Reading mutations in a minibinder for 6-carboxy-5,6,7,8-tetrahydropterin synthase

The target, 6-carboxy-5,6,7,8-tetrahydropterin synthase: MKITQAFRFEAAHYLPNVPETHRCKRMHGHSYRVELQLSGPINPVTGFVLDFFEIEAAFGPLLKRLDHYCLNEVEGLENPTAENIAIWIWRRTKPELPQLCGVRVYETSDCWADYAGEDD

The starting binder: SRRFDYDEESLKAILEIMMRYFKRHGNREEFRENVRDYAEDYPDFRDLFEEVLREFDEDDDDDEN

A model of the two together, with the target as the first chain:
């Protein structure tokens, strides 16, 4: 069984490694959406894969490190593409939530990056 | 670079993050340029961008020598 919980935050960033003429070289921001996917058996007593409040409690401190900041000033996000944000979240969330099977980061309603630990 | 779905509250939050960053780093003209770029791409929020620039210029005069 898979479950998903979504979170939102506002942040600014710039992309330091694109050409100087690229529009994303200049600082701008997004209303980010983050989806955490967890996979596992349903607990026969509770009926949960994992309680959504436990997911919120585990991810909340990490979300506070991103929300209302310039992402380039967050340690490990010096090149804050949607892909790198997804990896950054995975690596810091997976130890706390072993059932994590995916992180999706939206920059818009139409554009997102999915990471499932492929490089770990 | 792509069109984003902003509401006014989220966009205001983003502009405040940017303003704080550029004030801290002393790059105030770059903030003005970035807001003008936003105004070109998102004309529906023109009044918000004009207000933010006015407040920034007033605070600059009050907060900076």
């Amino acid at each position: 069984m898979k479950i998903t919980q979504a979170f939102r935050f506002e942040a600014a960033h710039y992309l330091p490694n694109v050409p100087e003429t690229h529009r994303c070289k200049r600082m701008h921001g997004h209303s980010y959406r983050v989806e955490l996917q967890l996979s596992g058996p349903i607990n026969p007593v509770t009926g949960f894969v994992l309680d959504f409040f436990e997911i919120e409690a585990a991810f909340g401190p990490l979300l506070k490190r991103l929300d209302h900041y310039c992402l380039n000033e967050v340690e490990g996000l010096e090149n804050p593409t949607a892909e790198n944000i997804a990896i950054w979240i995975w690596r810091r969330t997976k130890p706390e939530l072993p059932q994590l099977c995916g992180v999706r980061v939206y920059e818009t309603s139409d554009c997102w990056a999915d990471y499932a630990g492929e490089d770990d | 670079s792509r069109r984003f779905d902003y509401d006014e509250e989220s966009l205001k939050a983003i502009l405040e993050i940017m303003m704080r960053y550029f004030k801290r780093h002393g790059n105030r003209e770059e903030f003005r340029e970035n807001v003008r770029d936003y105004a070109e791409d998102y004309p529906d929020f023109r009044d918000l961008f004009e207000e933010v620039l006015r407040e920034f210029d007033e605070d600059d005069d009050d907060d900076e020598n």

The target site includes strand residues Glu10 to Ala12 and His28 to Ser31, loop residues Arg26, Met27 and His68 to Cys70, and helical Arg23 and Glu73. The binder meets it with an opening loop and two helices. All structures and binding changes here come from a prediction model, not from measurement. Each design is compared with the parent, the best binder so far.

What do p.Phe4Val, p.Ile17Lys and p.Asp37Gly do to the starting binder?

Prediction: The modelled interaction gets much weaker. No reliable pose emerges. In the parent, Phe4 rests on target His30, Asp37 pairs with target Arg26, and Ile17 nestles among target Ala11, Ala12, His68 and Tyr69, where burying a charge is probably costly.

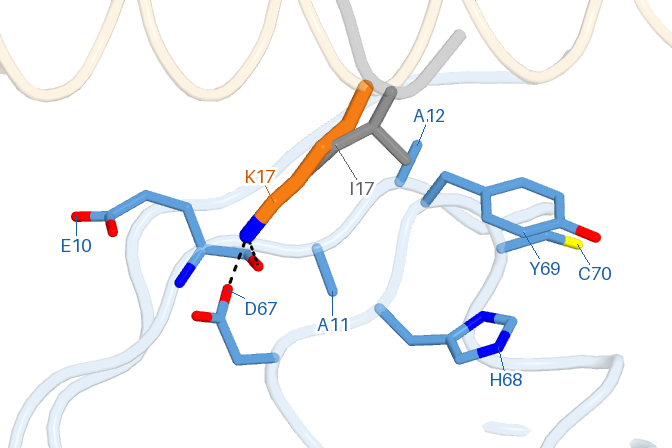
Mutation p.Ile17Lys near target Ala12, His68 and Tyr69, with the old side chain gray, the new one orange and target residues blue. Each close-up shows one of several predicted models, with close polar atoms joined by dashes; the discussion ignores those that don't recur across predictions.

How does a design with p.Ser1Arg, p.Arg3Asn and p.Tyr38Ala fare?

Prediction: It is expected to be a weaker binder. Loop positions 1 and 3 hardly reach the target either way. The likelier cause lies in the second helix, where Ala38 loses tyrosine's packing on target His28 and its hydrogen bond to the target's Gly29 backbone.

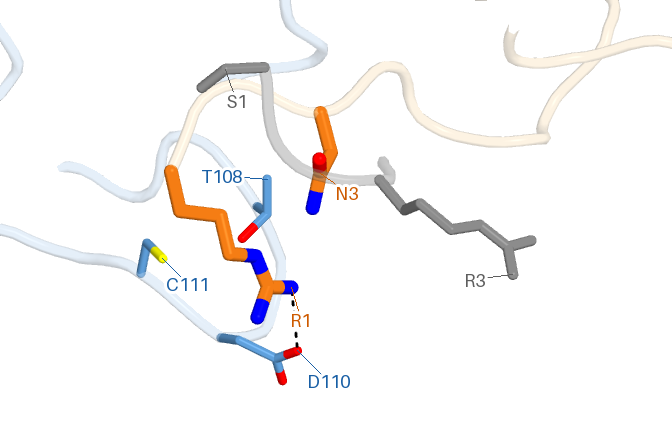
Mutations p.Ser1Arg and p.Arg3Asn, overlaid on the parent, with target Thr108 and Asp110.

What if p.Tyr38Ala comes with p.Ser1Asp instead?

Prediction: The pair is predicted to diminish binding. Asp1 makes no lasting contact, and Tyr38's interactions vanish again, though binder Asp5 and Tyr6 gain packing. The shared mutation points to Tyr38 mattering.

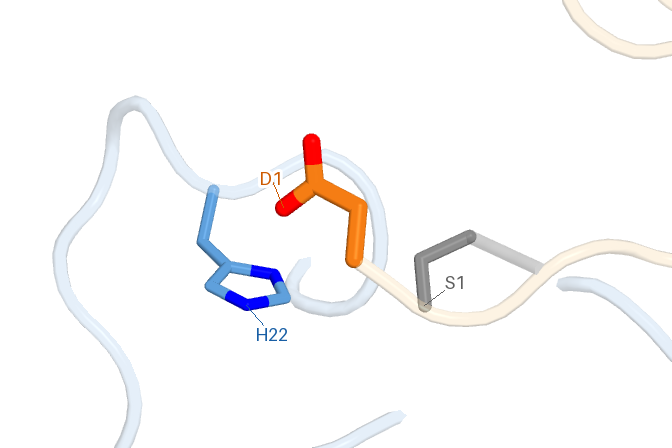
Mutation p.Ser1Asp, overlaid on the parent, with target His22.

What follows from p.Asn34Arg and p.Asp37Arg in the second helix?

Prediction: This design is predicted to bind far more weakly. Asn34's hydrogen bonds to target Arg26 and the Met27 backbone disappear, as does Asp37's salt bridge. The binder shifts, and Arg34 meets target Tyr69 instead. Repulsion from target Arg26 is a plausible cause.

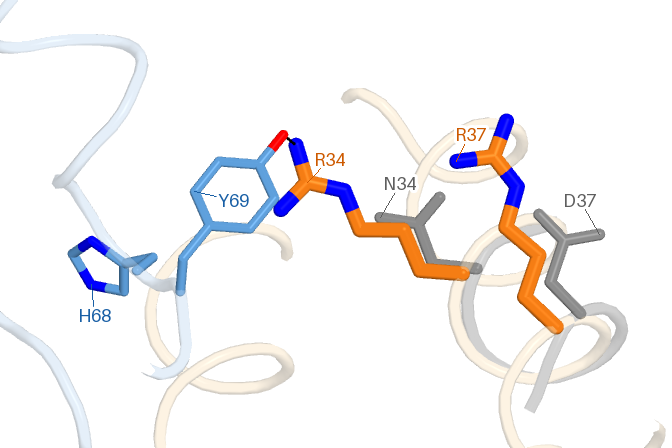
Mutations p.Asn34Arg and p.Asp37Arg, overlaid on the parent, with target His68 and Tyr69.

What happens with p.Phe4Tyr and p.Glu33Lys?

Prediction: Modelled binding stays about the same. Tyr4 extends the loop's packing from target His30 to His28 and Thr108, while Lys33 replaces a salt bridge to target Arg26 with a like charge. The effects may cancel, or both may be small.

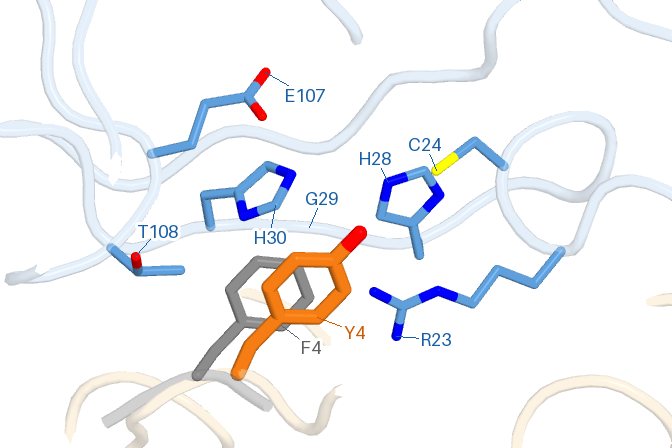
Mutation p.Phe4Tyr with target His28, His30 and Thr108.

And p.Phe4Tyr with p.Asp5Glu and p.Glu30Val?

Prediction: Little change in binding is expected. Here Tyr4 has no stable contact, Glu5 loses aspartate's hydrogen bond to target Ser109, and Val30 gives up a marginal touch on target Arg26. These contacts appear dispensable, perhaps helped by binder Tyr6 settling on target Gly29.

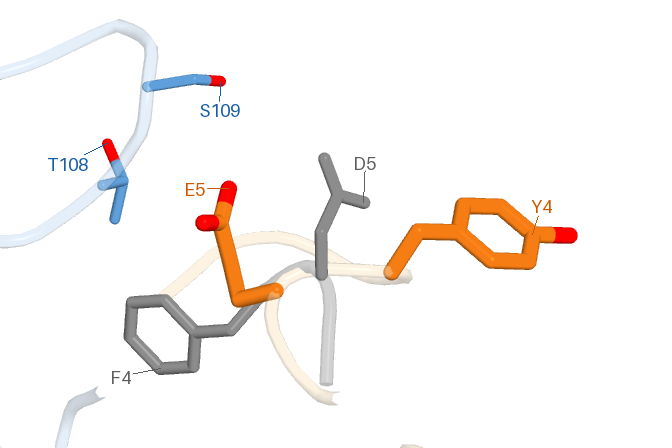
Mutations p.Phe4Tyr and p.Asp5Glu, overlaid on the parent, with target Thr108 and Ser109.

What is the effect of p.Asp5Glu, p.Tyr21Leu and p.Glu33Lys?

Prediction: They are predicted to weaken binding sharply. Leu21, in the first helix, keeps tyrosine's contacts with target Met27 and Cys70 but misses Glu73. Hydrogen bonds from binder positions 5 and 34 go, along with Glu33's salt bridge. The other two mutations appeared in neutral designs, so suspicion falls on Leu21.

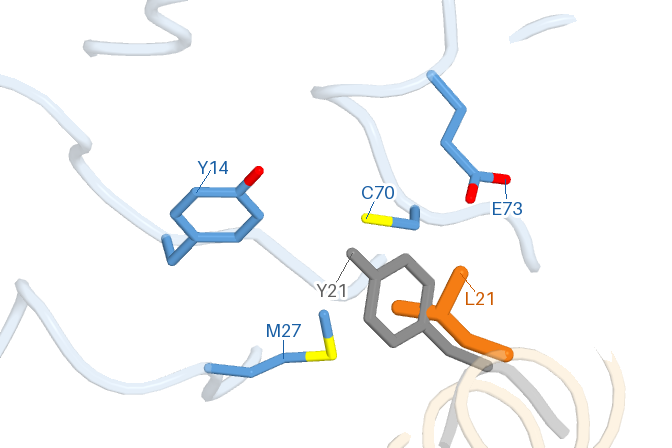
Mutation p.Tyr21Leu with target Met27, Cys70 and Glu73.

How do p.Asp5Glu, p.Ser10Asp and p.Tyr38Gln work together?

Prediction: The modelled interaction gets weaker. Glu5 hydrogen-bonds to target Ser109, and Gln38 preserves tyrosine's contacts. Ser10, however, hydrogen-bonded to target Glu10 and Ser31. Aspartate there gains a salt bridge to target Arg8 but puts a negative charge beside Glu10, which may outweigh it.

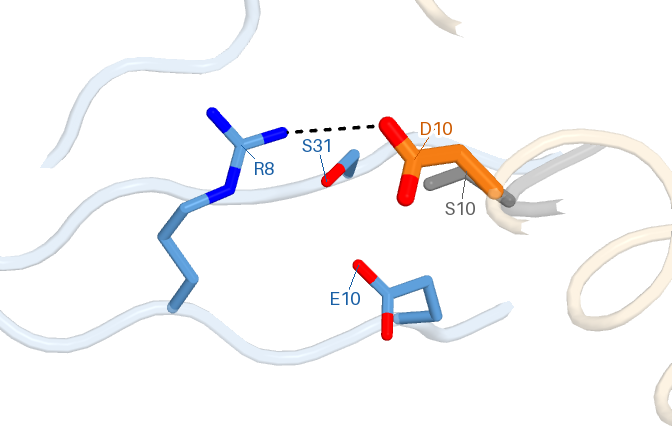
Mutation p.Ser10Asp with target Arg8, Glu10 and Ser31.

What comes of p.Phe4Glu and p.Asp57Glu?

Prediction: They are predicted to boost binding. Where phenylalanine only packed on target His30, Glu4 also hydrogen-bonds to it and to the target's Ser31 backbone, and touches Thr108. Position 57, in the third helix, stays off the interface, so Glu4 probably drives the gain. This design becomes the parent.

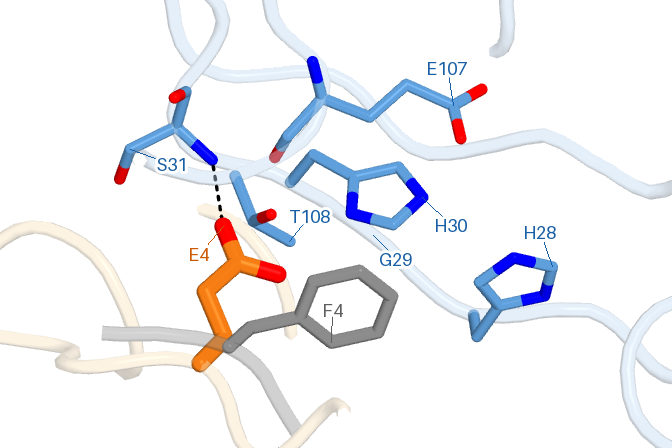
Mutation p.Phe4Glu with target His30, Ser31 and Thr108.

How does that parent respond to p.Ile17Val, p.Tyr21Met and p.Asn34Ala?

Prediction: A weaker binder is expected. Val17 trades target Ala11 for Cys70, Met21 keeps tyrosine's partners, and Ala34 loses asparagine's hydrogen bonds. Smaller side chains may fit the surface less snugly, though none is tested alone.

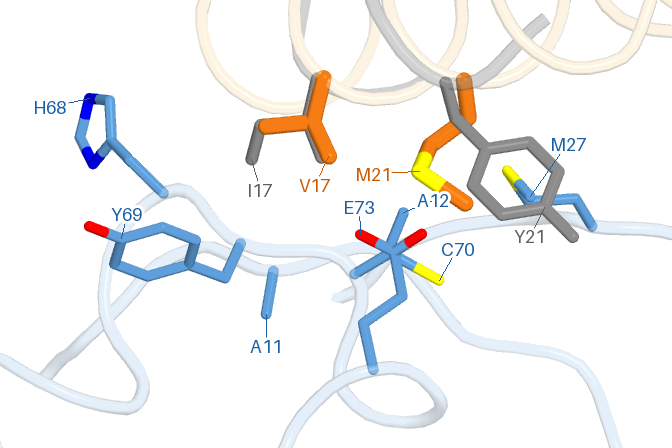
Mutations p.Ile17Val and p.Tyr21Met with target Ala11, Met27, Cys70 and Glu73.

What about p.Ile17Val with p.Phe22Val and p.Tyr38Arg?

Prediction: The design is predicted to bind more weakly. Val17 again leaves target Ala11, Val22 falls short of phenylalanine's partner, target Met27, and Arg38 touches target His28 without bonding to the Gly29 backbone. Any of these losses could contribute.

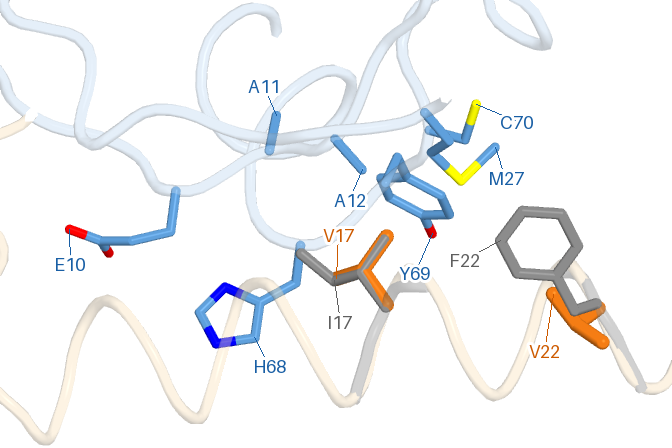
Mutations p.Ile17Val and p.Phe22Val with target Ala11, Ala12 and Met27.

Where do p.Ser10Lys, p.Ala13Val and p.Asp41Glu lead?

Prediction: They are expected to diminish binding. Lys10 packs on target Glu10 but forms no salt bridge and lacks serine's hydrogen bonds. Val13 loses alanine's contact with that glutamate, and Glu41 drops the salt bridge to target Arg23. The first helix may need small residues here.

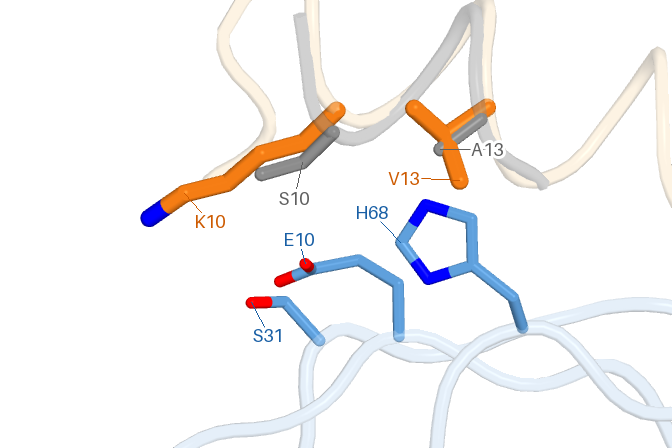
Mutations p.Ser10Lys and p.Ala13Val with target Glu10, Ser31 and His68.

What results from p.Ile17His and p.Tyr38Ile?

Prediction: The modelled interaction gets far weaker. The binder cannot be placed with confidence. A polar ring may not suit Ile17's niche, and isoleucine's side chain cannot make Tyr38's hydrogen bond.

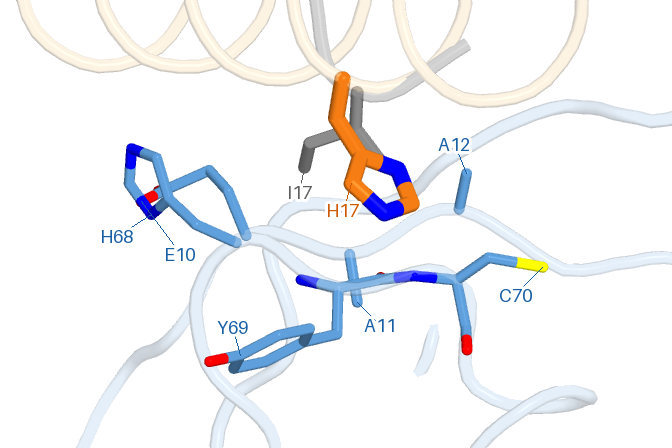
Mutation p.Ile17His, laid onto the parent's pose, with target Ala12, His68 and Tyr69.

How do p.Ile17Phe, p.Glu30Asp and p.Asp37Ser turn out?

Prediction: They are predicted to weaken binding severely. With the pose uncertain, only the parent offers clues: phenylalanine may be too bulky for Ile17's space, and serine cannot reproduce Asp37's salt bridge. Glu30 only grazed target Arg26.

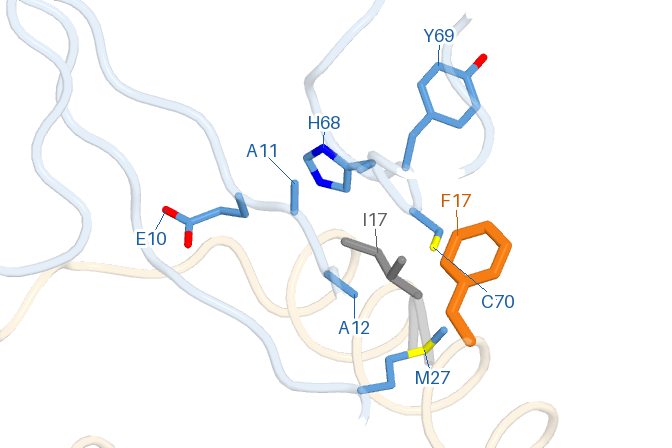
Mutation p.Ile17Phe with target Ala11, Ala12, His68 and Tyr69.

What do p.Met18Tyr, p.Asn34Asp and p.Tyr38Asn produce?

Prediction: The result is expected to be a much weaker binder. No dependable pose is found. In the parent, all three positions contact target Met27 to Gly29, so changing their size and charge together may spoil that fit.

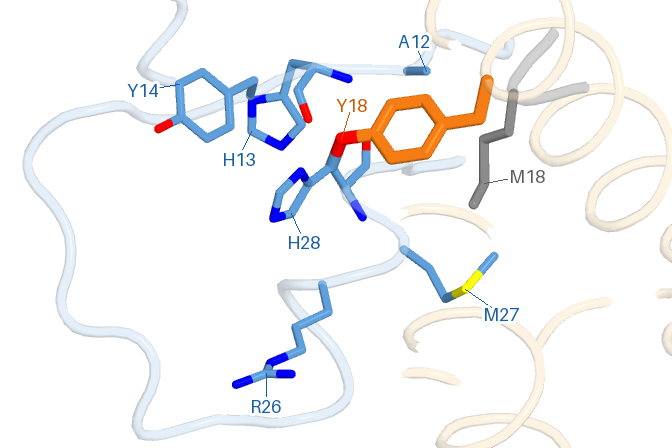
Mutation p.Met18Tyr with target Arg26, Met27 and His28.

What is the outcome of p.Ser10Asp, p.Ile14Val and p.Asp37Asn?

Prediction: Modelled binding weakens greatly. Asp10 again pairs with target Arg8 while crowding Glu10's negative charge. Val14 keeps target Gly29 but loses Glu10 and His30, and uncharged Asn37 forfeits the salt bridge to target Arg26. Each is a plausible cost.

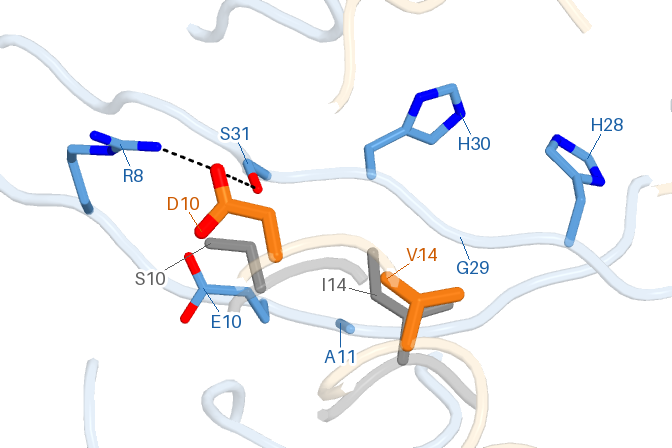
Mutations p.Ile14Val and p.Ser10Asp with target Arg8, Glu10, Gly29 and His30.

What do p.Glu4Arg and p.Phe22Ile bring?

Prediction: The design is predicted to bind much more weakly. Arg4 loses glutamate's hydrogen bonds and lies near target Arg23, a likely repulsion. Ile22, like valine earlier, fails to hold target Met27.

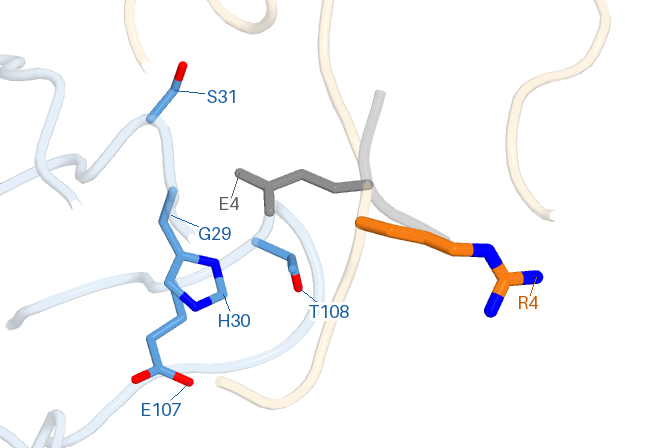
Mutation p.Glu4Arg with target His30, Ser31 and Thr108.

How does the binder fare with p.Ile14Glu, p.Ile17Met and p.Glu33Tyr?

Prediction: They are predicted to diminish binding drastically. The model settles on no trustworthy pose. Glu14 would put an acid where isoleucine packed against target Glu10, Gly29 and His30, a likely mismatch. Met17 changes the neighboring hydrophobic contact, and Tyr33 removes a salt bridge.

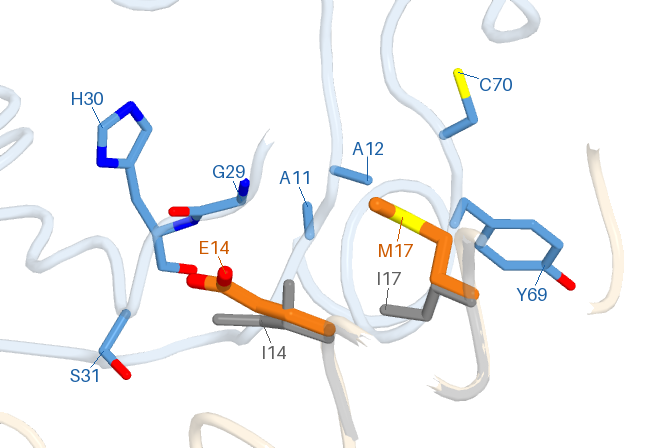
Mutations p.Ile17Met and p.Ile14Glu, laid onto the parent's pose, with target Ala12, Gly29 and His30.

What changes with p.Asp7Ser, p.Asn34Ile and p.Asp62Glu?

Prediction: The design is predicted to bind more tightly. Ile34 exchanges asparagine's hydrogen bonds for packing on target Arg26 and Met27. Binder Met18 gains target His28, and binder Glu30 forms a salt bridge with target Arg26. Loop positions 7 and 62 stay off the interface, suggesting that hydrophobic packing at 34 is responsible. All three mutations are kept.

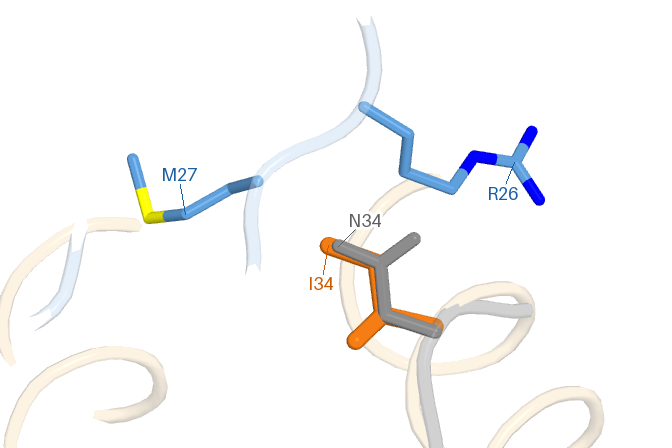
Mutation p.Asn34Ile with target Arg26 and Met27.

That design is the best overall and is expected to be a far stronger binder than the start. It carries p.Phe4Glu, p.Asp7Ser, p.Asn34Ile, p.Asp57Glu and p.Asp62Glu.

The final binder: SRREDYSEESLKAILEIMMRYFKRHGNREEFREIVRDYAEDYPDFRDLFEEVLREFEEDDDEDEN

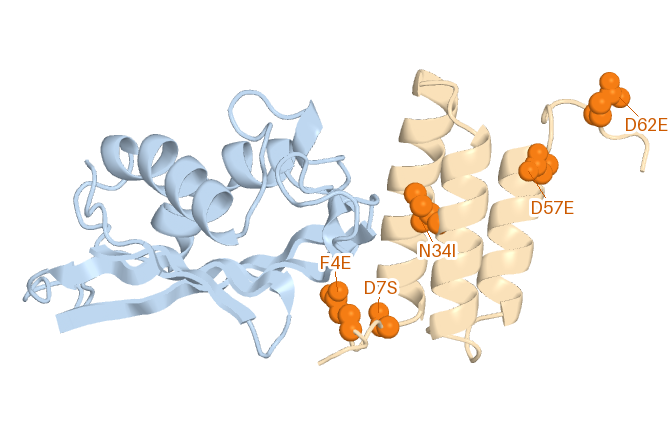
The final complex, with the target pale blue, the binder pale orange and side chains that differ from the start as orange spheres.

Because mutations come in groups, individual roles remain inferences. The predictions favor a hydrophobic face on the binder's first helix: Ile14 against target Gly29 and His30, Ile17 against target Ala11, Ala12, His68 and Tyr69, and Met18, Tyr21 and Phe22 around target Met27. Small Ser10 and Ala13 suit the approach to target Glu10. In the opening loop, Glu4 is favored for hydrogen bonding to target His30. In the second helix, the predictions favor Ile34 on target Arg26 and Met27, Tyr38 bonded to the target's Gly29 backbone, and acids around target Arg26, with Asp37 seemingly more important than Glu33.

They argue against replacing binder Ile17, especially with a ring or a charge, shrinking the aromatics at 21, 22 and 38, putting a charge at 10 or 14, and placing arginine at 4, 34 or 37.